# Shaping a Minibinder Against the Endoribonuclease YbeY

## The surface under the binder

The target is YbeY, an alphaproteobacterial endoribonuclease from a family involved in maturing ribosomal RNA. The binder, a minibinder built mainly of helices, covers a surface made of a helix, neighboring strands and a long loop, with histidines at one edge. Structures and effects alike are computed by a prediction model, and no experiment has confirmed any of them.

Target sequence: MIEIITDDKLGLEETEIKSHIKNVLTFAIQELKPNLLKNPFYLSVLITNNFEISKINLKYRNKNLPTNVLSFPLDEERMIFDEIPSKILGDIVLSLEKIKIESIELNKPFNNHLTHILIHGLLHLLGYNHQNDKEAEIMERFETNILSKLSIPAPYN

Starting binder sequence: MKLTKEEIEAIAEEYEEKFVEKMKKKHPGMPERTIEKLFRNFFAHFFKKSGGTLEELLAAIEKVMKELEEYIDSSGAYQ

Modelled complex:
């Protein structure tokens, strides 16, 4: 289950944006970890703005500035339970405000940039990181491959 | 002094609500639904191994709240 939560009014495009997010994440899970789709799972997406995500970014990363996405993975290996009814991947927090600003700055369609950011956030929930050049190349390769299947140009040329 | 299923569920739900409220304030990036699901997973584990008395139920809940808070507190955010 992918639950999409908003703390702001999204206006007339709310249903369309929520549907797009669910479709992108479902597709990406199918590409990255298809066995997750065979069993009950849960992740959440919190859609927020620059003000709210800045507060979260300050608390967790000590940076008082907005960001496009924050991912909160839940580490299965640190769970002490063998019989969990549903796998809980964790939470993704998005600032649509930041993503819109970035799409204009980068001269990219909003939906293409949003799609890339969603895949990036999901990779973090699945245990990927980019703390060094090797890790970054792995994540960028996954992102580029999935985006290509969605007919979206590579973001790292 | 065995509790009924309904009594167990009502007591557990009351503590779940209090725990969720506390953790929402502590962890603004984690939605209520995630905290609720984690609480229920932890509760099923710890209460499964106890009897049905009020004392055993409260001991299981106390352990759930302690272990789950430590688990959530150790989580980090990634950009």
């Amino acid at each position: 289950m992918i639950e999409i939560i908003t703390d702001d009014k999204l206006g007339l495009e709310e249903t369309e944006i929520k549907s797009h997010i669910k479709n992108v994440l479902t597709f990406a899970i199918q590409e990255l970890k298809p066995n997750l789709l065979k069993n009950p799972f849960y992740l959440s997406v919190l859609i927020t703005n620059n003000f709210e995500i800045s507060k979260i970014n300050l608390k967790y990363r000590n940076k008082n500035l907005p960001t496009n996405v924050l991912s909160f993975p839940l580490d299965e290996e640190r769970m002490i339970f063998d019989e969990i009814p549903s796998k809980i991947l964790g939470d993704i927090v998005l600032s649509l405000e930041k993503i819109k600003i970035e799409s204009i700055e980068l001269n990219k369609p909003f939906n293409n940039h949003l799609t890339h950011i969603l895949i990036h956030g999901l990779l973090h929930l699945l245990g990927y990181n980019h703390q060094n050049d090797k890790e970054a190349e792995i994540m960028e390769r996954f992102e580029t491959n999935i985006l290509s299947k969605l007919s979206i140009p590579a973001p790292y040329n | 002094m065995k509790l009924t299923k309904e009594e167990i569920e009502a007591i557990a739900e009351e503590y779940e609500e209090k725990f969720v409220e506390k953790m929402k304030k502590k962890h603004p990036g984690m939605p209520e639904r995630t905290i609720e699901k984690l609480f229920r997973n932890f509760f099923a584990h710890f209460f499964k191994k106890s009897g049905g008395t009020l004392e055993e139920l409260l001991a299981a809940i106390e352990k759930v709240m302690k272990e789950l808070e430590e688990y959530i507190d150790s989580s980090g955010a990634y950009q």

On the target, the helix offers I56, K59, Y60 and R61. The strands contribute I5, Y42, S71, F72 and D91, and the loop runs from L74 past M79, F81 and I84 to I88. H120, H124 and H130 line the edge.

In the starting design, binder loop residues H27, P28 and P31 sat near the target's helix and D91. The binder's middle helix laid K37, L38, N41, F42, H45 and F46 along Y42 and the long loop. Y71 and S74, on its last helix, met the stretch from L74 to M79, while the tail, A77 to Q79, ran past R61, S71 and the histidines.

## The middle helix and the tail

The first design combined K37H on the middle helix with A77G and Y78S in the tail. Together they were computed to be unfavorable, so the starting design remained the working design. K37 had packed on Y42, A77 on Y60, R61 and F72, and Y78 on P73, H124 and N129, with a backbone pairing to S71. The new residues were not placed reliably enough to read their contacts. Lost side-chain bulk in the tail may have contributed, but the substitutions cannot be separated.

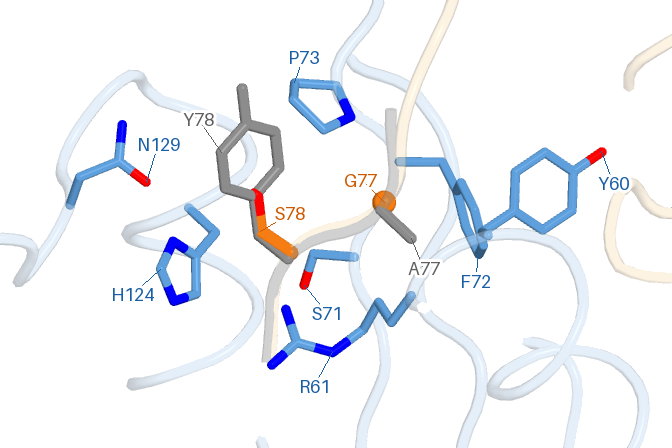
Close-up of Y78S and A77G, with the old side chains gray, the new ones orange and target residues including Y60, F72, P73 and H124 blue. Dashes in these pictures mark polar contacts in a single prediction; only those that persist from model to model count as bonds in the text.

K37L then changed the same helix position alone. This substitution was computed to be favorable and was carried forward. K37 had rested its long, charged side chain against the target's Y42; L37 kept that contact and added I88. An uncharged, greasy side chain probably suits these neighbors better than lysine.

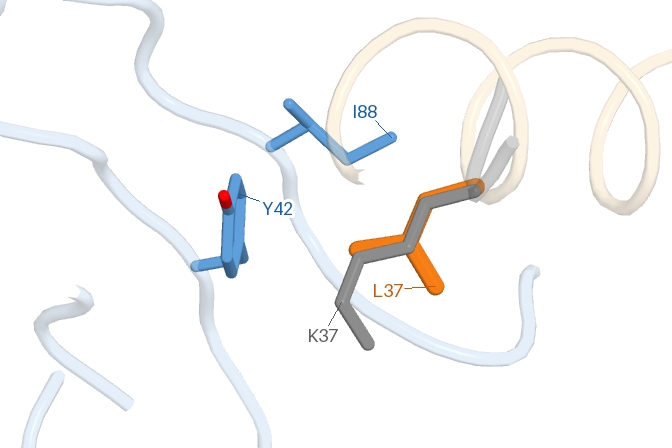
Close-up of K37L beside target residues Y42 and I88.

One turn further along the helix came N41H. The prediction was unfavorable, and N41 stayed. In the working design, N41 packed on I84 and its side chain hydrogen-bonded to the backbone of S86. H41 gave up that bond but touched more of the loop: F81, I84, P85 and I88. Nearby, F46 gained I80, while L37 lost I88 and F42 lost M79. The larger ring may have cost more among its neighbors than it gained for itself.

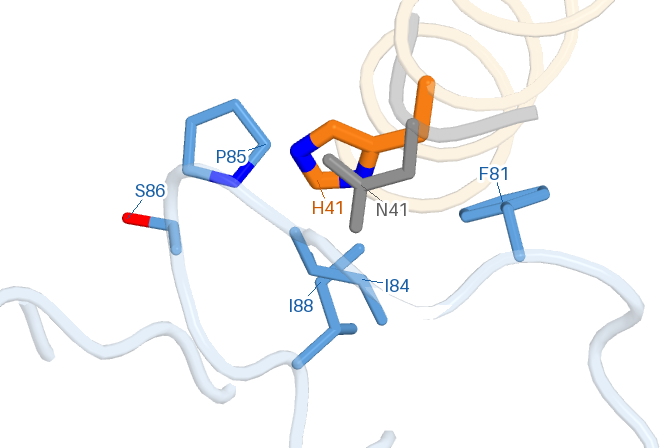
Close-up of N41H near target residues F81, I84, P85, S86 and I88.

The following design joined P31V, in the loop before the middle helix, to A77I and Y78D in the tail. Its computed effect was neutral, about level with the working design, which was kept. V31 still packed on I5, S44 and D91 and added a backbone hydrogen bond to D91. I77 exchanged R61 for L70 while holding Y60 and F72. D78 kept the backbone pairing with S71 and contact with H124, but lost P73 and hydrogen-bonded to N129 instead of packing on it. Elsewhere, Y71 gained a backbone hydrogen bond to R78. These gains and losses may have balanced, though the mixture hides each substitution's share.

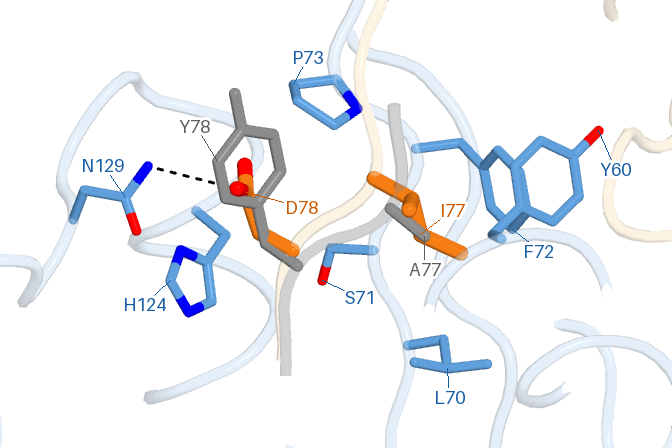
Close-up of Y78D and A77I among target residues Y60, L70, F72, P73, H124 and N129.

## The last helix and the chain end

L38I, Y71V and Q79P were tried together, spanning the middle helix, the last helix and the final residue. The set was computed to be unfavorable and was set aside. I38 kept L74 and I88 but lost M79. V71 still packed on L74, D75, R78 and M79, yet without the hydrogen bond that Y71's side chain made to the backbone of D75. P79 lost the side-chain hydrogen bonds of Q79 to R61 and T67, but kept its packing on R61 and its backbone bonds to H120, H124 and H130. L37 also lost I88. Smaller or less polar side chains may have given up useful contact, but this design alone cannot say where.

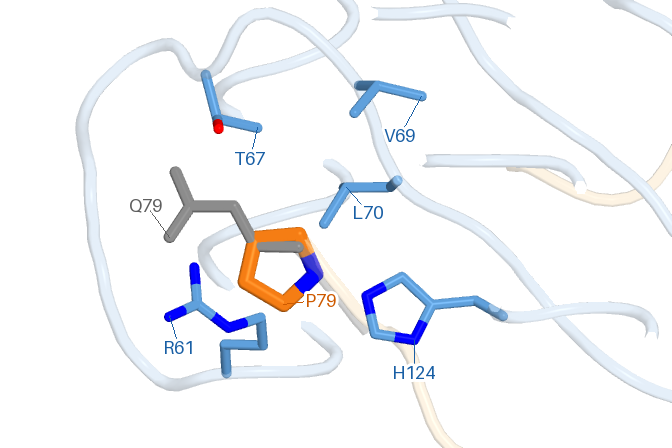
Close-up of Q79P, with target residues R61, T67, V69, L70 and H124.

Another combination placed T34D and H45A on the middle helix and Y71L on the last one. It was computed to be strongly unfavorable, and the working design did not change. T34 had packed on and hydrogen-bonded to D91, H45 had packed on F81, and Y71 had covered L74, D75, R78 and M79 while bonding to the backbone of D75. None of the replacements was placed with confidence. One plausible contributor is charge: D34 would put a negative side chain near the target's negative D91.

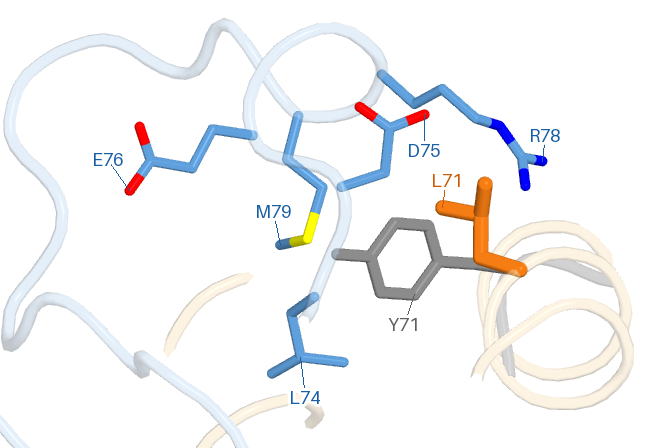
Close-up of Y71L, laid onto the earlier design's pose, near target residues L74, D75, E76, R78 and M79.

## Position 41 and the end of the tail

N41G returned to the middle helix and removed the side chain altogether. The result was neutral, and the design was not carried forward. G41 made only slight contact with F81, E83 and I84, and the bond to the backbone of S86 disappeared. Around it, P28 gained I56, A44 packed on E83, and H45 hydrogen-bonded to E83. Those neighboring gains may have offset the loss.

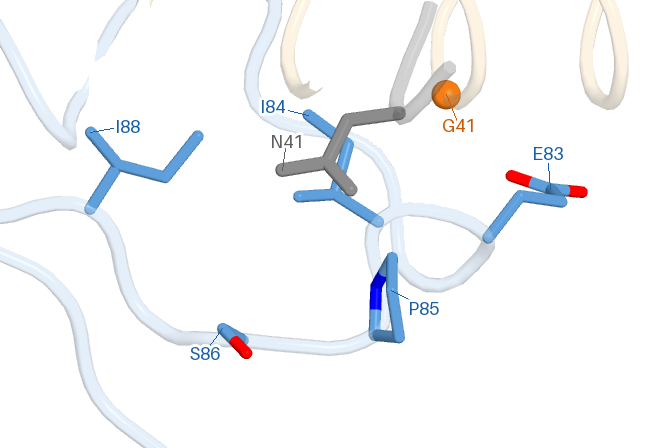
Close-up of N41G near target residues E83, I84, P85, S86 and I88.

N41E tested a longer, negatively charged side chain at the same place. It too was computed to be neutral, leaving N41 in the working design. E41 still packed on I84 but lost the bond to the backbone of S86. Since neither G41 nor E41 kept that bond, it was probably not decisive in the prediction.

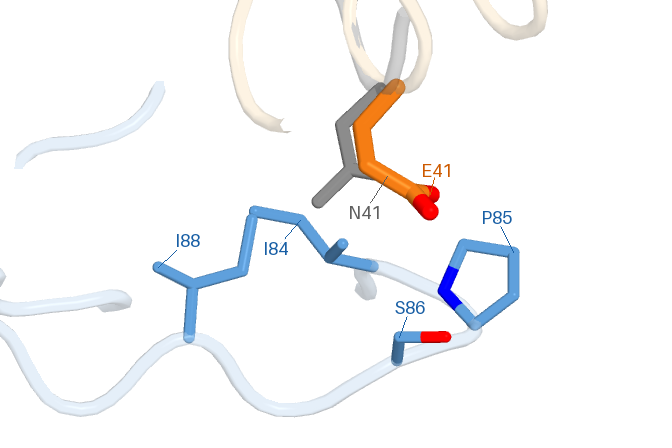
Close-up of N41E near target residues I84, P85, S86 and I88.

Q79P, seen earlier in a combination, was next made alone. By itself it was computed to be favorable, and it joined the working design. P79 lost the side-chain hydrogen bonds to R61 and T67, while the packing on R61 and the backbone bonds to H120, H124 and H130 remained. Y71 gained a backbone hydrogen bond to R78. The listed contacts do not clearly explain the improvement, but they suggest that glutamine's polar reach was dispensable. The earlier unfavorable result therefore more likely came from L38I, Y71V or their combination.

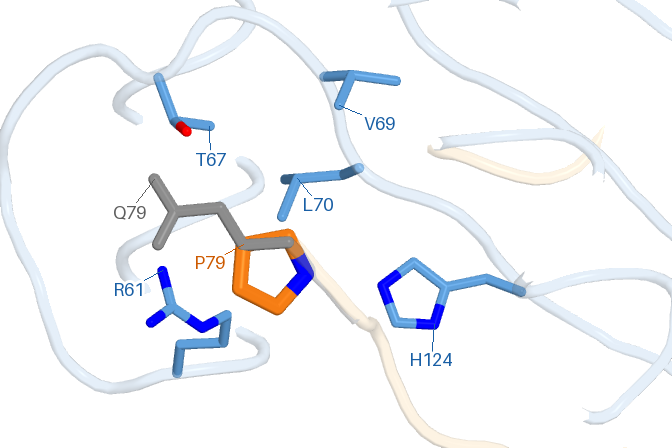
Close-up of Q79P, made alone, with target residues R61, T67, V69, L70 and H124.

## The first loop and the helix faces

H27V changed a binder loop residue facing the target's helix. The prediction was unfavorable, so H27 was retained. Its hydrogen bond to Y60 vanished, and V27 only grazed K59 and Y60. A side chain that cannot hydrogen-bond was probably a poor replacement beside a tyrosine hydroxyl.

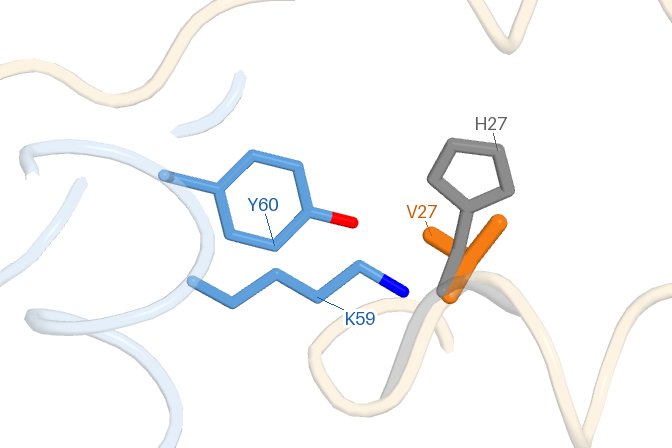
Close-up of H27V near target residues K59 and Y60.

L38Y put a large aromatic side chain on the middle helix. It was computed to be strongly unfavorable and was dropped. Y38 still packed on L74 and I88, as L38 had, but P28 lost K59 and Y71 lost its backbone bond to R78. The bulkier, more polar side chain may have fitted poorly, disturbing the surroundings more than its own contacts reveal.

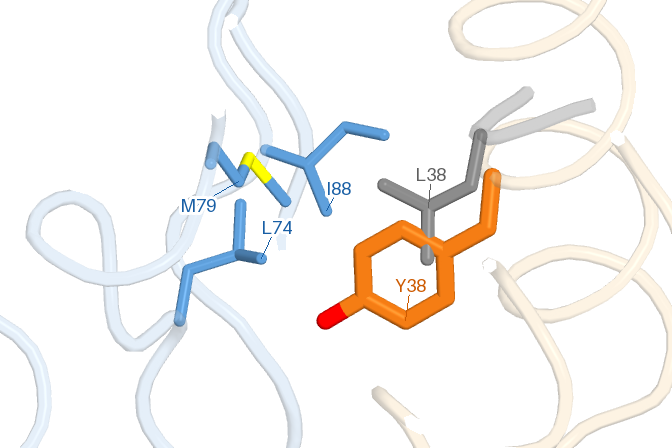
Close-up of L38Y near target residues L74, M79 and I88.

F42V made the opposite kind of change nearby, from a large aromatic side chain to a small one. This, too, was computed to be unfavorable, and F42 stayed. V42 still packed on F81, and E67 on the binder gained I80. Valine offers less greasy surface than phenylalanine, a likely reason for the weaker prediction.

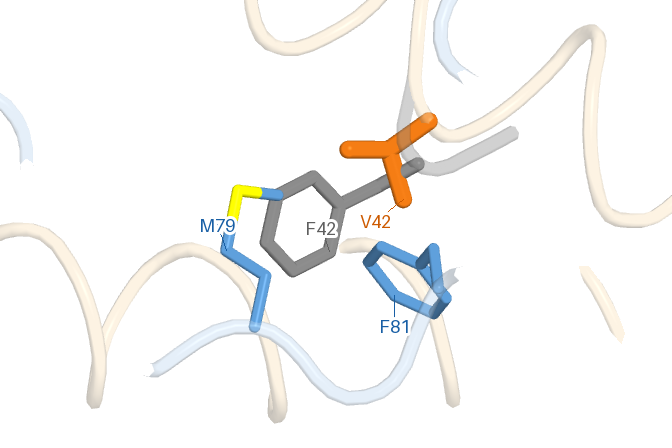
Close-up of F42V near target residues M79 and F81.

K26E reversed the charge at the end of the binder's first helix. The substitution was computed to be unfavorable and was not kept. Residue 26 made the same backbone hydrogen bond to K59 before and after. Opposite charges on E26 and K59 might have been expected to help, so the contacts leave this result unexplained.

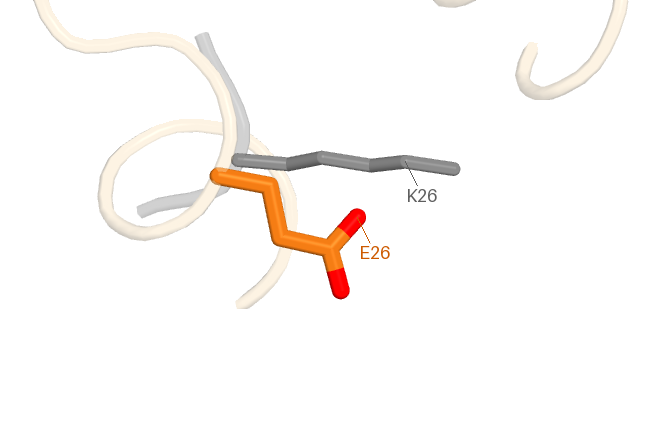
Close-up of K26E, with no target residue close enough to be drawn.

## The loop before the middle helix

The next design brought together M30I and P31A in the loop and A44L on the middle helix. The trio was computed to be strongly favorable and became the working design. M30 had only brushed L74 and D91, whereas I30 packed on F72. A31 gave up P31's packing on I5, S44 and D91 but made a backbone hydrogen bond to D91. L44 reached P85 lightly, where A44 had no steady target contact. H45 and F46 both gained I80, while R33 lost E3 and N41 lost its bond to the backbone of S86. Added greasy contact around F72 and I80 may explain the gain, but no design separated the three substitutions.

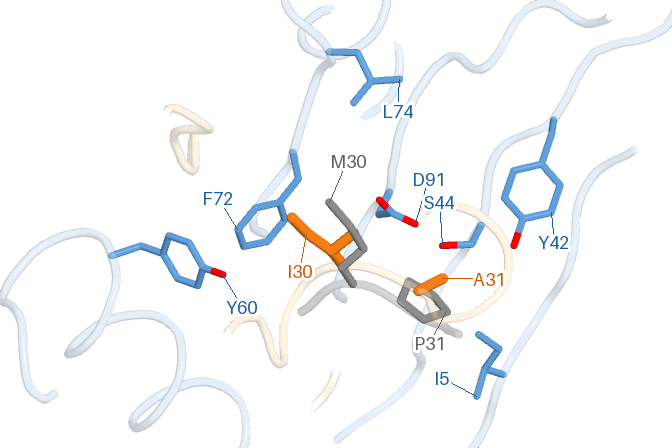
Close-up of P31A and M30I among target residues I5, Y42, S44, Y60, F72, L74 and D91.

P79N revisited the chain end with a small polar side chain. It was computed to be neutral, and P79 was kept. N79 hydrogen-bonded to R61 and T67, replacing proline's packing on R61, and the backbone bonds to H120, H124 and H130 persisted. L38 gained M79, but H45 and F46 lost I80. The restored polar contacts may simply have been offset by those losses.

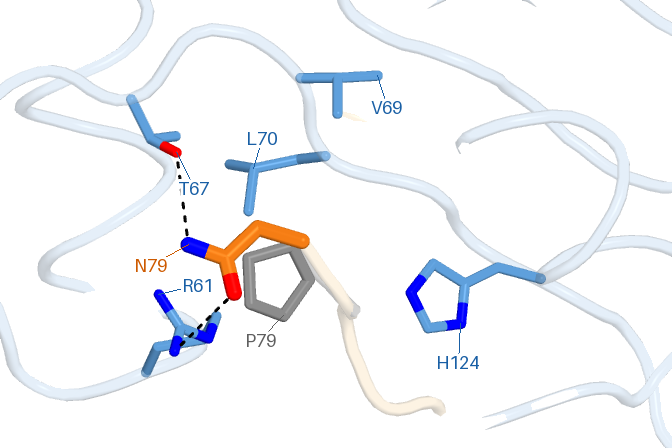
Close-up of P79N near target residues R61, T67, V69, L70 and H124.

K26I, G29M and Y78A were then combined across the first helix, the loop and the tail. The computed effect was strongly unfavorable, and the working design stood. I26 kept the backbone bond to K59. M29 packed on I56, Y60, F72 and V93, where G29 had made only light contact, and H27 gained packing on Y60. However, P28 lost I56 and K59, and I30 lost F72. A78 held its backbone pairing with S71 and its contact with H124, but no longer packed on P73 or N129. Loss of the tyrosine ring and crowding by methionine are both plausible causes, and the design cannot rank them.

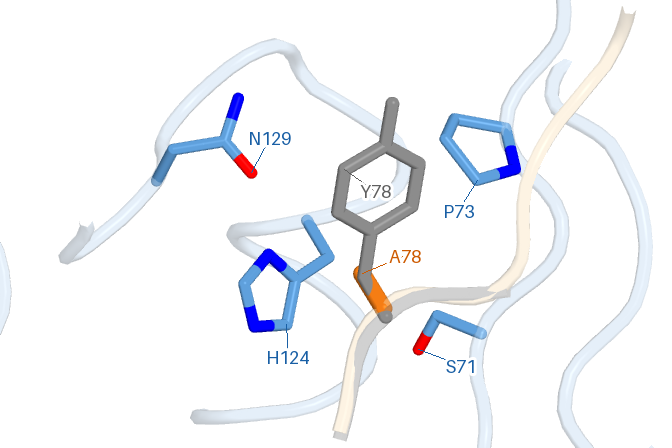
Close-up of Y78A near target residues S71, P73, H124 and N129.

G29P in the loop, F46Y on the middle helix and Y71F on the last helix formed another set. It was computed to be neutral, so none was carried forward. P29 packed on I56, Y60 and F72, but P28 again lost I56 and K59, and I30 traded F72 for D91. Y46 had no steady target contact, whereas F46 had packed on I80. F71 kept Y71's packing on L74, D75, R78 and M79 without the hydrogen bond to the backbone of D75. Offsetting effects are possible, but the individual contributions remain unknown.

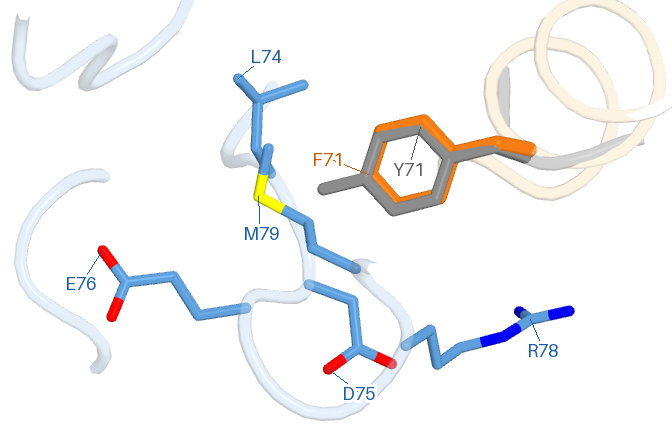
Close-up of Y71F near target residues L74, D75, E76, R78 and M79.

The best design overall was therefore the one carrying K37L, Q79P, M30I, P31A and A44L, computed to be strongly favorable relative to the start.

Final binder sequence: MKLTKEEIEAIAEEYEEKFVEKMKKKHPGIAERTIELLFRNFFLHFFKKSGGTLEELLAAIEKVMKELEEYIDSSGAYP

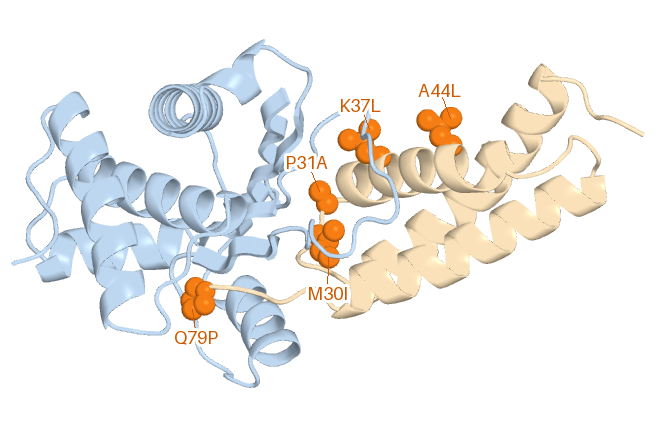
The whole final complex, with the target pale blue, the binder pale orange and the side chains that differ from the start shown as orange spheres.

## What this target wants from a binder

The predictions favor a greasy middle helix against Y42 and the long loop. Leucine suits position 37, near Y42 and I88. Position 38 favors leucine over bulky tyrosine, and position 42 favors phenylalanine over smaller valine. Position 41 tolerates asparagine, glycine or glutamate, but histidine is best avoided.

In the first loop, H27 is worth keeping for its hydrogen bond to Y60, and K26 is preferred to glutamate for reasons the contacts do not show. Isoleucine at 30, alanine at 31 and leucine at 44 are favored as a set, with their separate merits unresolved. Near D91, avoiding added negative charge at position 34 is sensible, though that idea rests on a combined design.

At the tail, the backbone bonds to S71 and the histidines recur across the designs whose contacts could be read. Proline is favored over glutamine at position 79, with asparagine about equal to proline. An aromatic residue at 71 and tyrosine at 78 are cautious choices: replacements came only in combinations, and some of those were neutral. The broader lesson is to judge a substitution by its neighbors too, because a new contact can come at the expense of an old one.